# Mutating a minibinder against a YbgC/FadM family thioesterase

A shallow, mixed surface poses a difficult chemical problem. Its greasy patches need covering, while any charged side chain or backbone group that loses its water needs a new partner. The site considered here, on a bacterial acyl-CoA thioesterase of the YbgC/FadM family, combines leucine-rich helices, acidic residues and the edge of a strand.

Target sequence: MTSAPDFPEEFCPFSGVWQNGAHYFPVRVNWENTDAAGIVYHSNYLNYAERARTEGLRLLGVSQTAAIEELGVAFAVARAEIDYFRPGRLDDLLIVETTIARLGGSIMDMEQTIWRQDERLATIMVRVACVTVEGMKATRIPPPLRALMKDLVSA

Starting binder, 80 residues: RLEIVEQLSPSVQALLNFQLRSRGPSWALVDASADRPDPEALRSARIIGIAQNRREDRLRVRARDAAGDEFDLTFRFERQ

The predicted pose of the binder on its target:
């Protein structure tokens, strides 16, 4: 029986990193993300972006379940706009860069850019609303979370 | 040393509170250190980076103080 692998201690395996006010999340393009020609099917860019946002929050100590259970709020996408520049291909290593462009009382505007090395593949502008779990009504971002997110807002 | 925790900015304290709550009650913060222990820098710390180690029991925070100088905070969590 083999033992578990000895992974590098400094590597953050799943949540990416926050660095200089941006979150960076790696994604490998696999078969399930592509069409018959091996090109990333366009809706998967939105899925990559969602995973990045979720993992960015996780690095803050905020899981989706904790937000619901402990804070009484959920985060819902109110609007997303995506521009496509270059196709991603099977086996590409992509990086999702996420910044908080604007932080309101109940909303966050996030800018996400999907990179292959230094090539921009897509950009996504996302408006996320903080809502009550019951009724799905707009509500204020909880003060402790808002204070934390303010540090990360891009200028 | 945990003494610096009381001196940390509201945003860093909020981060630590969320980190502990997400782990659950069997976990505790057992170490906190700064490479610049100056109280004014700690109190004014703005978070500009966050990384974890593979086991997710150590959190490294890159901070910027009011003077614009950057420094590191390191936190270690343990299951009790």
């Amino acid at each position: 029986m083999t033992s578990a692998p000895d992974f590098p201690e400094e590597f953050c395996p799943f949540s990416g990193v926050w660095q200089n006010g941006a979150h960076y999340f790696p994604v490998r393009v696999n078969w399930e993300n592509t069409d018959a020609a091996g090109i990333v099917y366009h809706s998967n860019y939105l899925n990559y972006a969602e995973r990045a946002r979720t993992e960015g929050l996780r690095l803050l100590g905020v899981s989706q379940t904790a937000a619901i259970e402990e804070l009484g709020v959920a985060f819902a996408v109110a609007r997303a706009e995506i521009d496509y520049f270059r196709p991603g291909r099977l086996d590409d290593l992509l990086i999702v860069e996420t910044t908080i462009a604007r932080l309101g009382g109940s909303i966050m505007d996030m800018e996400q850019t999907i990179w292959r090395q230094d090539e921009r593949l897509a950009t996504i502008m996302v408006r996320v609303a903080c809502v009550t779990v019951e009724g799905m009504k707009a509500t204020r971002i909880p003060p402790p979370l808002r204070a934390l997110m303010k540090d990360l807002v891009s200028a | 040393r945990l003494e610096i925790v009381e001196q940390l900015s509201p945003s860093v304290q909020a981060l630590l509170n969320f980190q502990l709550r997400s782990r659950g009650p069997s976990w505790a913060l057992v170490d906190a250190s700064a490479d610049r222990p100056d109280p004014e820098a700690l109190r004014s710390a703005r978070i500009i980076g966050i990384a974890q180690n593979r086991r997710e029991d150590r959190l490294r925070v890159r901070a910027r103080d009011a003077a614009g100088d950057e420094f590191d905070l390191t936190f270690r969590f343990e299951r009790q």

All structures and outcomes described here came from computation, not from experiment.

In the starting model, the binder's second helix lay against target residues including Leu60, Gly61 and Leu148. Its second strand ran from target Asp151 to the backbone around target Trp18, and the following loop reached toward the target's N-terminus. Each candidate carried one mutation and was compared with the parent, meaning the best design up to that point.

## R55P

Binder Arg55, in the loop after the second strand, had no lasting contact with the target. With proline there, the candidate was a better predicted binder and became the parent.

Pro55 rested against target Glu10, while binder Gln19 lost its packing against target Gly61 and binder Arg54 left target Phe7. Proline restricts the backbone, so it may have steadied the loop in a useful shape.

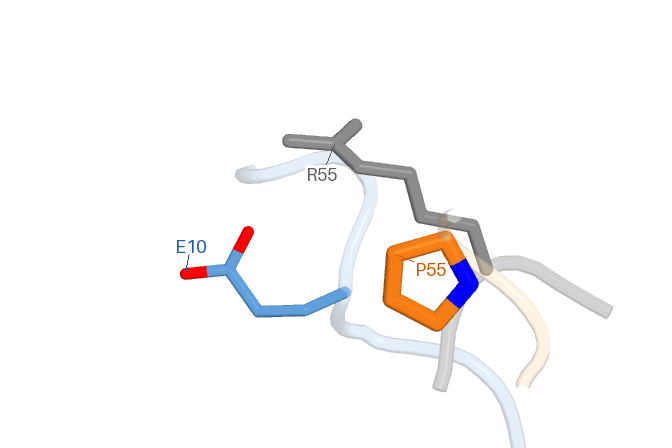
R55P beside target Glu10, with the old side chain in gray, the new one in orange and target residues in blue. Dashes in these pictures mark polar contacts in a single prediction; the text follows the consensus of the predictions, so the two can differ.

## I50F

On the second strand, binder Ile50 paired its backbone with target Trp18 and laid its side chain against Trp18 and Leu59. The predicted effect of phenylalanine was strongly negative, and the parent was retained.

Phe50 kept those contacts and also reached target Leu60. Elsewhere, binder Ser11 replaced Ile47 in packing against target Asp151. The ring was probably too bulky to fit without nudging the binder, so touching more of the target brought no benefit.

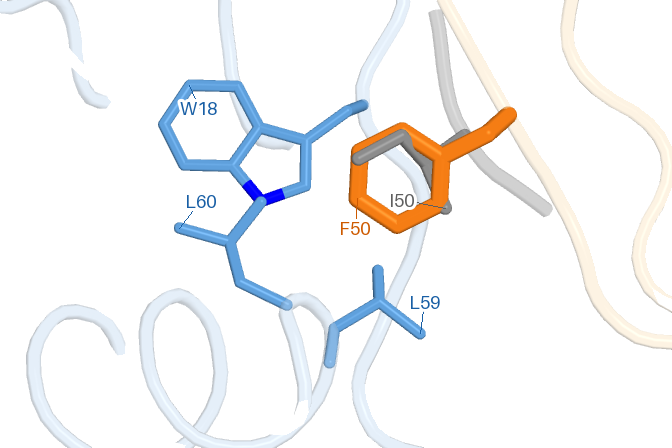
I50F with target Trp18, Leu59 and Leu60.

## S22T

Binder Ser22, on the second helix, sat against target Gly61. Threonine left predicted binding essentially unchanged and was not adopted.

Thr22 touched the same glycine. Its extra methyl group apparently had room but found nothing further to cover.

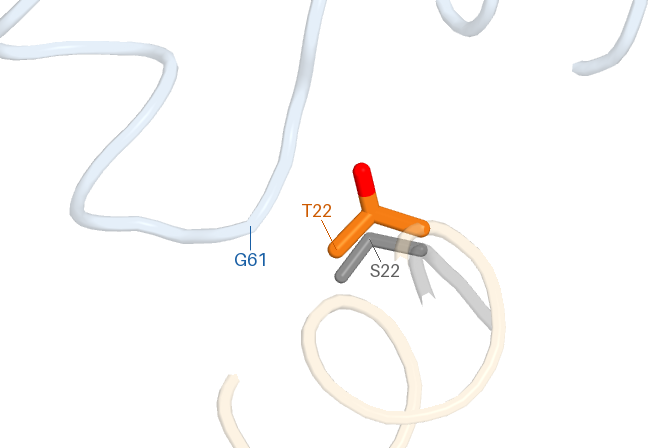
S22T next to target Gly61.

## R46N

Binder Arg46, on the second strand, lay against target Asp151 and hydrogen-bonded to the backbone of Asp151 and Val153. Changing it to asparagine was expected to hurt, so arginine stayed.

Asn46 still touched Asp151 but made neither hydrogen bond. A short, neutral side chain offers less reach and no attraction to the nearby carboxylate, and either shortcoming could have mattered.

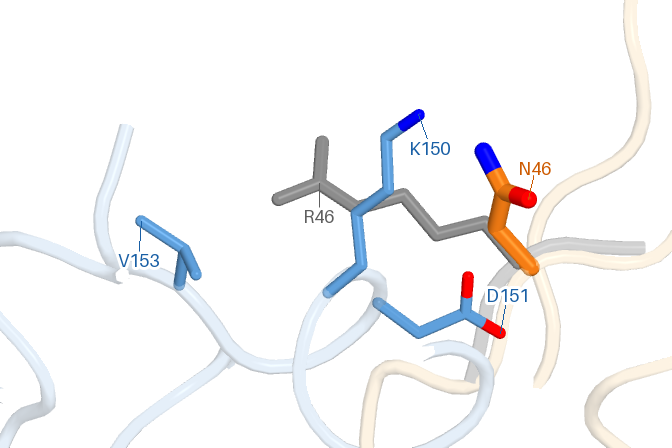
R46N with target Lys150, Asp151 and Val153.

## I47A

Binder Ile47, next along the strand, packed against target Asp151 and hydrogen-bonded to it through its own backbone. The alanine candidate was a far poorer predicted binder and was discarded.

The model could no longer place the binder reliably. Alanine retains the backbone group that made the bond, which suggests that the isoleucine side chain was needed to fill space or hold the strand in position.

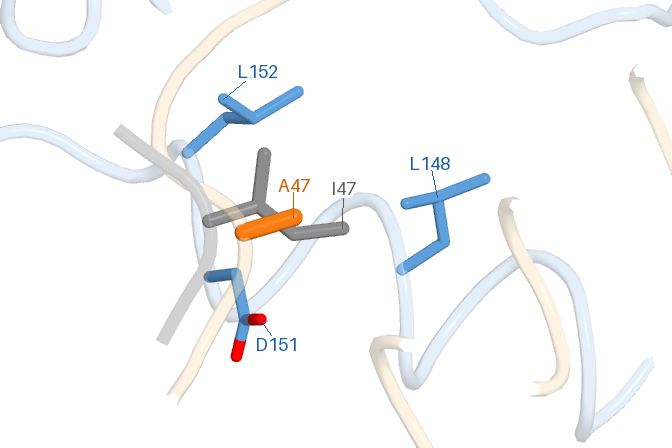
I47A laid onto the parent's pose, with target Leu148, Asp151 and Leu152.

## I50V

The V in this mutation, valine, is one carbon smaller than binder Ile50, which touched target Trp18 and Leu59 and paired with the Trp18 backbone. The predicted effect was positive, and this candidate became the parent, carrying R55P and I50V.

Val50 preserved those contacts and added target Leu60, while binder Gln19 gained a hydrogen bond to the Leu60 backbone. Since phenylalanine had also reached Leu60, that contact alone could not explain the gain. More likely, a compact, strand-favoring side chain let the surfaces settle together.

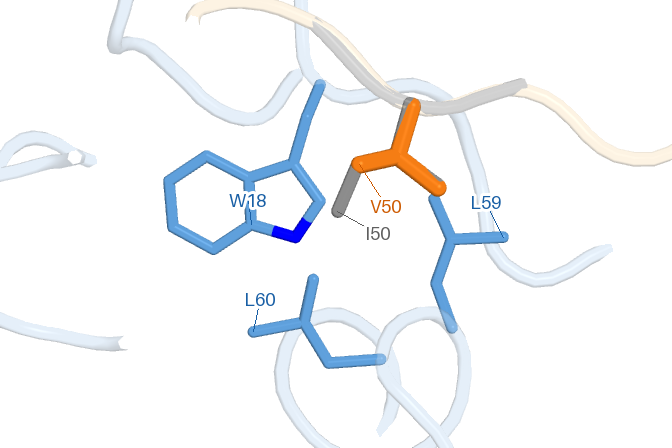
I50V with target Trp18, Leu59 and Leu60.

## S22A

Alanine removed the hydroxyl from binder Ser22, the helix residue facing target Gly61. The predicted effect was neutral, and the parent stood.

Ala22 maintained the contact with Gly61. Elsewhere, binder Trp27 touched target Glu9, binder Arg79 formed a salt bridge with Glu9, and binder Pro55 met target Glu10, all without net benefit. Together with the threonine result, this suggested that position 22 accepted small side chains with or without a hydroxyl.

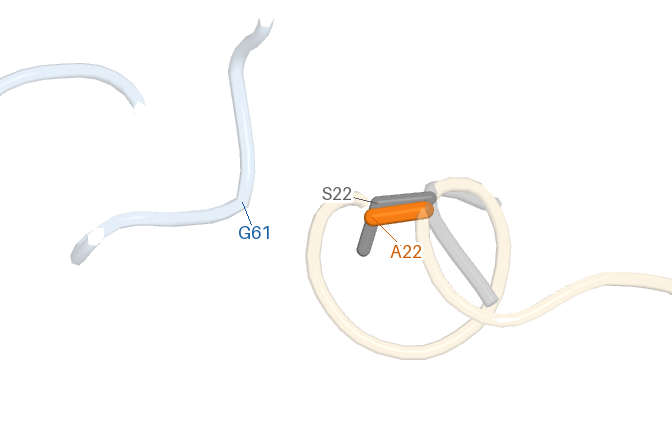
S22A next to target Gly61.

## Q19V

From the second helix, binder Gln19 hydrogen-bonded to the backbone of target Leu59 and Leu60. Valine was expected to hurt badly and was not carried forward.

No dependable binding arrangement emerged. Valine has no polar side-chain group to satisfy the target backbone, and its branching is also unfavorable in a helix. Both may have contributed.

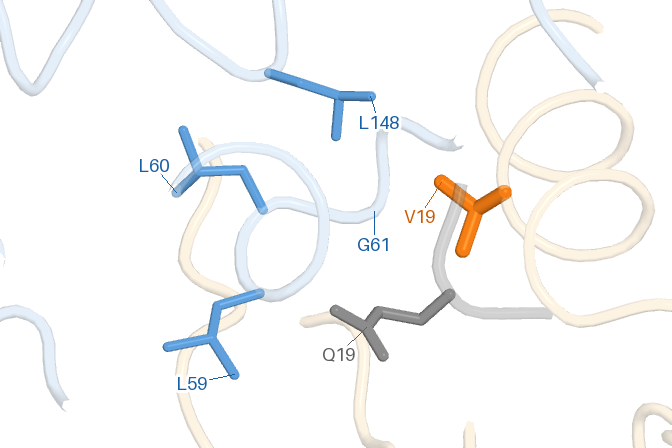
Q19V with target Leu59, Leu60, Gly61 and Leu148.

## F18R

Binder Phe18 projected from the second helix onto a nonpolar patch formed by target Gly61, Val62, Pro144, Leu145 and Leu148. Arginine made this a much poorer predicted binder, leaving the parent in place.

Arg18 formed a salt bridge with target Glu70 and hydrogen-bonded to the backbone of Gly61, but of the original patch it touched only that glycine. Binder Ala14 also left target Pro144, and binder Gln19 lost its bond to target Leu60. Polar contacts, which compete with water, apparently could not replace a buried aromatic ring.

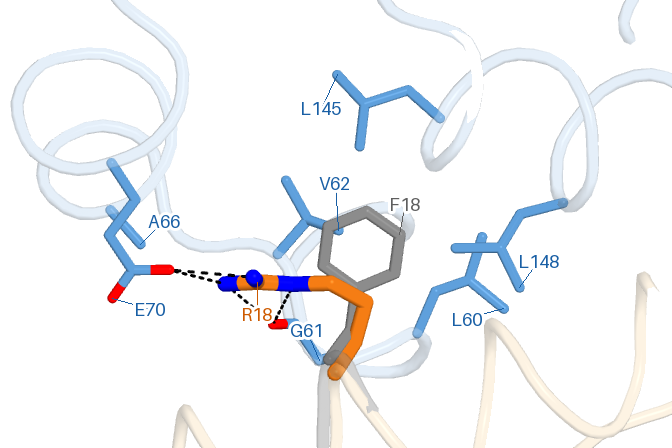
F18R with target residues including Gly61, Val62, Glu70, Leu145 and Leu148.

## G49A

Binder Gly49, within the second strand, only grazed target Trp18 and Gln19. Adding a methyl group with alanine had a negative predicted effect, so glycine was kept.

Ala49 brushed the same residues and target Asn20, which did little to explain the loss. Binder Ile48 and Val50 on either side paired with the target backbone, so even a small side chain may have disturbed that close approach.

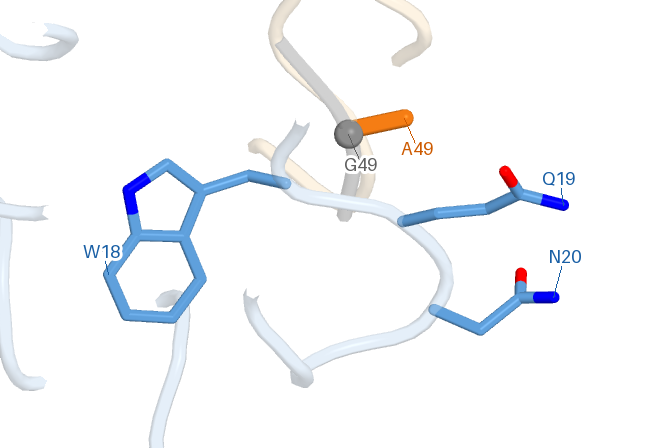
G49A with target Trp18, Gln19 and Asn20.

## L15M

Binder Leu15, on the second helix, nestled against target Leu60 and Leu148. Methionine was expected to hurt, and the parent was unchanged.

Met15 touched both leucines. Target Gly61 was now met by binder Gln19 instead of Ser22, and binder Pro55 reached target Cys12. These shifts gave no clear explanation, though a flexible, unbranched chain may have filled the space less snugly than leucine.

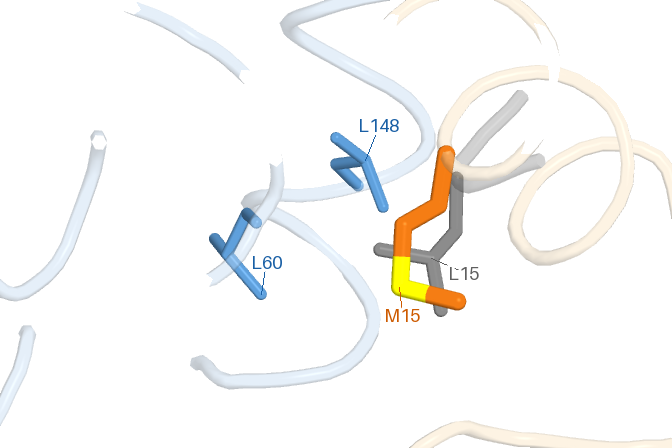
L15M with target Leu60 and Leu148.

## Q19R

Arginine put a longer, charged hydrogen-bond donor in place of binder Gln19, the partner of the target backbone at Leu59 and Leu60. The predicted effect was sharply negative, and glutamine remained.

Arg19 bonded to the Leu59 backbone and lay against Leu60 and Gly61, but the bond to Leu60 was gone. With valine also faring poorly, the position seemed to need the particular reach and geometry of glutamine's neutral amide.

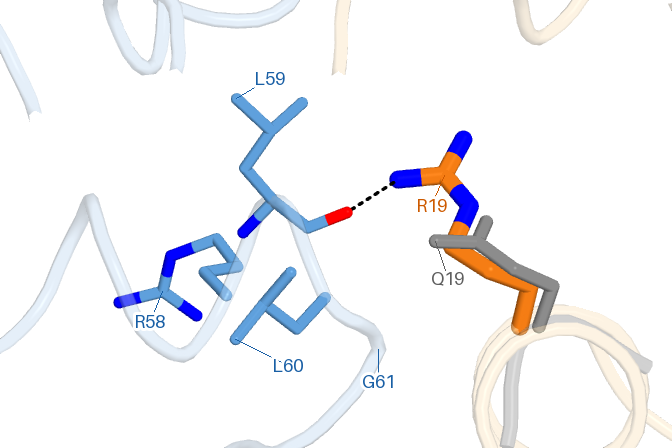
Q19R with target Arg58, Leu59, Leu60 and Gly61.

## G49P

Proline was tried at binder Gly49, the strand residue that skimmed target Trp18 and Gln19. The result was a far poorer predicted binder, which was set aside.

The complex had no convincing modelled arrangement. Proline adds bulk, lacks a backbone NH and tends to kink strands, so it probably disrupted the pairing on either side. As with alanine, the position appeared to have little tolerance for a side chain.

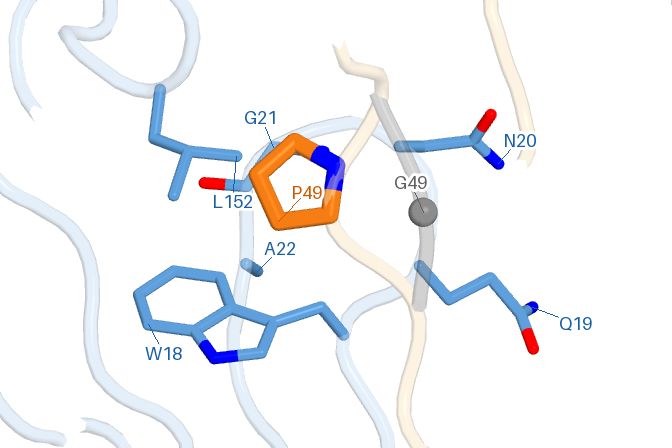
G49P laid onto the parent's pose, with target residues including Trp18, Gln19, Asn20 and Gly21.

## I47R

Binder Ile47, which touched target Asp151 and bonded to it through the backbone, was changed to arginine. This was expected to hurt severely, and the parent was kept.

The binder's placement became uncertain. Although arginine might seem a natural partner for aspartate, this position also lay near target Leu148 and Leu152. The alanine and arginine results together suggested a need for nonpolar bulk.

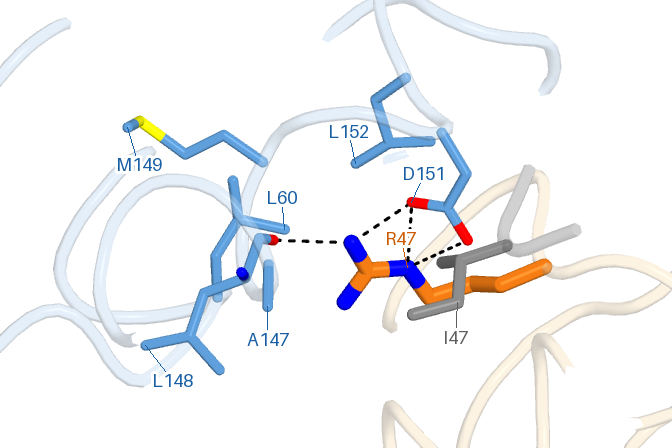
I47R with target residues including Leu60, Leu148, Asp151 and Leu152.

## R46K

Lysine preserved the charge of binder Arg46, which touched target Asp151 and bonded to the backbone of Asp151 and Val153. Predicted binding stayed about level, and the mutation was not taken up.

Lys46 lay against Asp151 without those hydrogen bonds. Asparagine had lost the same bonds and fared worse, so a long, positive side chain probably mattered more than the bonds themselves.

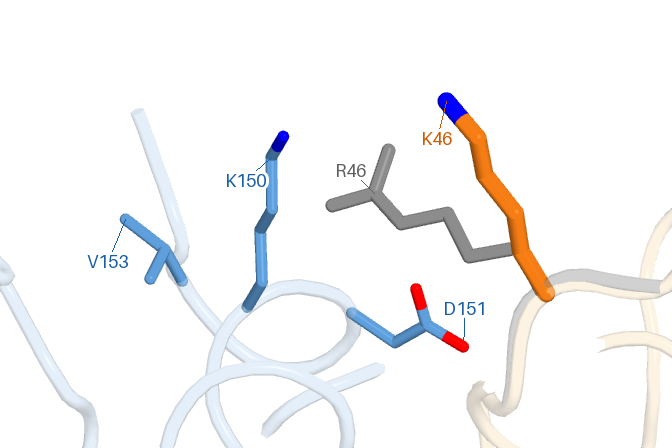
R46K with target Lys150, Asp151 and Val153.

## S11M

Near the start of the second helix, binder Ser11 hydrogen-bonded to target Asp151. Methionine had a large negative predicted effect and was rejected.

The model found no trustworthy position for the binder. Methionine cannot supply serine's hydroxyl to the carboxylate, and its greater size may also have crowded the target helix.

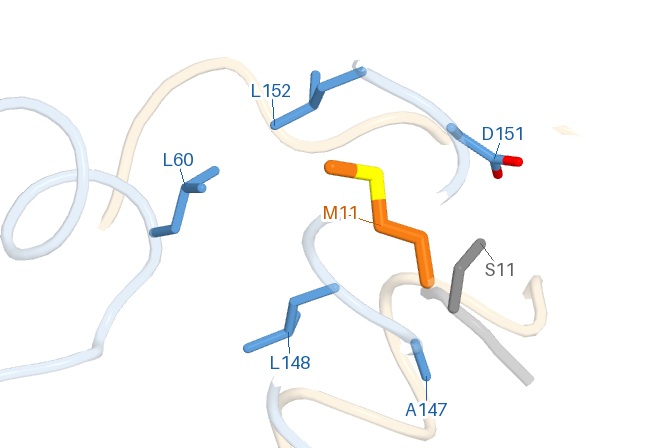
S11M with target residues including Ala147, Leu148, Asp151 and Leu152.

## A51G

Binder Ala51, at the end of the second strand, made only glancing contact with target Val17. The glycine candidate was a poorer predicted binder, so alanine stayed.

Gly51 had no persistent target contact, and binder Ala14 lost touch with target Pro144. Beyond removing a little packing, glycine may have loosened the strand.

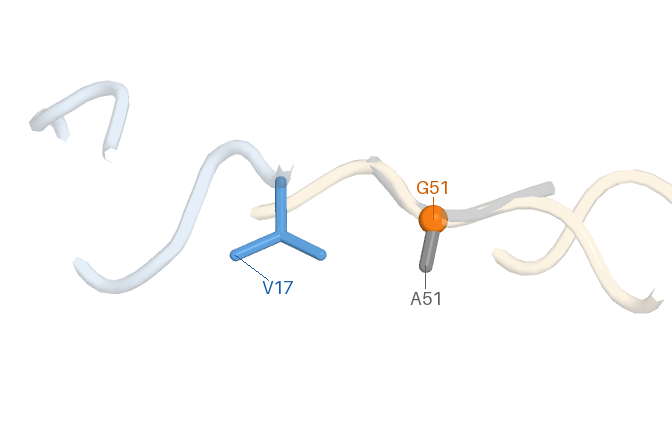
A51G next to target Val17.

## P10E

Binder Pro10, at the start of the second helix, had no consistent contact with the target. Glutamate was expected to help, and this candidate became the parent.

The binder's new Glu10 packed against target Ala147, and binder Arg46 formed a salt bridge with target Asp151. In exchange, Arg46 lost its bond to target Val153, binder Ala14 left target Pro144, and binder Ile47 stopped packing against Asp151 while keeping its backbone bond. Glutamate formed no salt bridge with the target itself, so the gain may have come from its packing and a small repositioning of the helix.

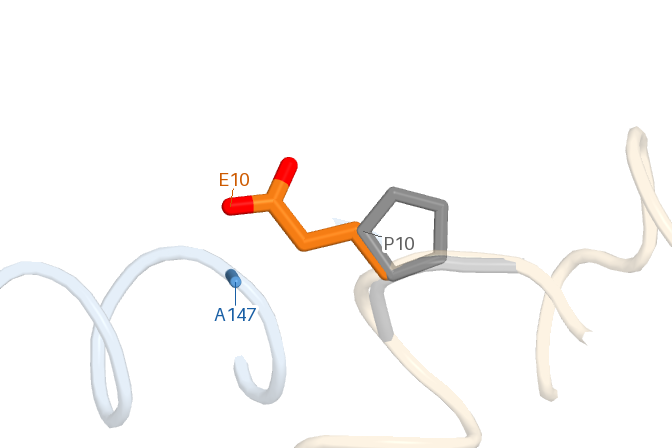
P10E next to target Ala147.

## The resulting design

The best design combined R55P, I50V and P10E. It was a far better predicted binder than the starting sequence, and its interface was modelled with confidence.

Final binder: RLEIVEQLSESVQALLNFQLRSRGPSWALVDASADRPDPEALRSARIIGVAQNRPEDRLRVRARDAAGDEFDLTFRFERQ

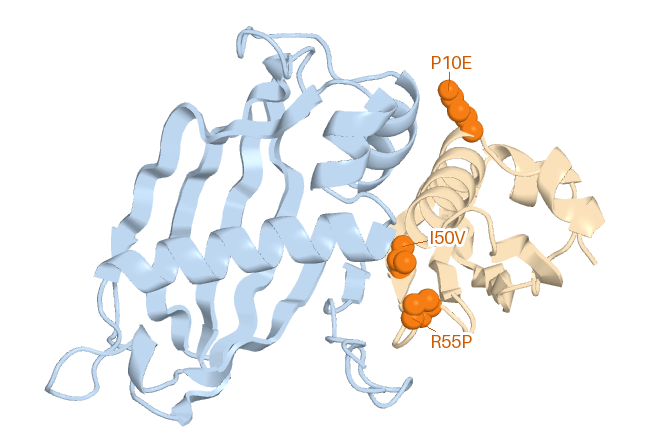
The final complex, with the target in pale blue, the binder in pale orange and the side chains that differ from the start as orange spheres.

## What this target wants from a binder

On the binder's helix, the predictions favored aromatic Phe18 over the patch around target Val62, Leu145 and Leu148, with Leu15 against target Leu60 and Leu148. They also favored well-fitted polar groups: the amide of Gln19 for the target backbone at Leu59 and Leu60, and the hydroxyl of Ser11 for target Asp151. Position 22 accepted serine, threonine or alanine.

On the binder's strand, Ile48 and Val50 supplied backbone pairing with target Asn20, Gly21 and Trp18. The predictions favored a long, positive residue at 46, nonpolar isoleucine at 47, glycine at 49, compact valine at 50 and alanine over glycine at 51. The other gains came from Glu10 and Pro55, at peripheral positions that had lacked stable contacts, although Pro55 no longer touched the target steadily in the final model.

The predictions argued against arginine at binder positions 18, 19 and 47, added bulk at 11, 49 and 50, and trimming the side chains at 19 or 47. Overall, they favored a close fit that preserved the buried packing and backbone hydrogen bonds over simply adding contacts.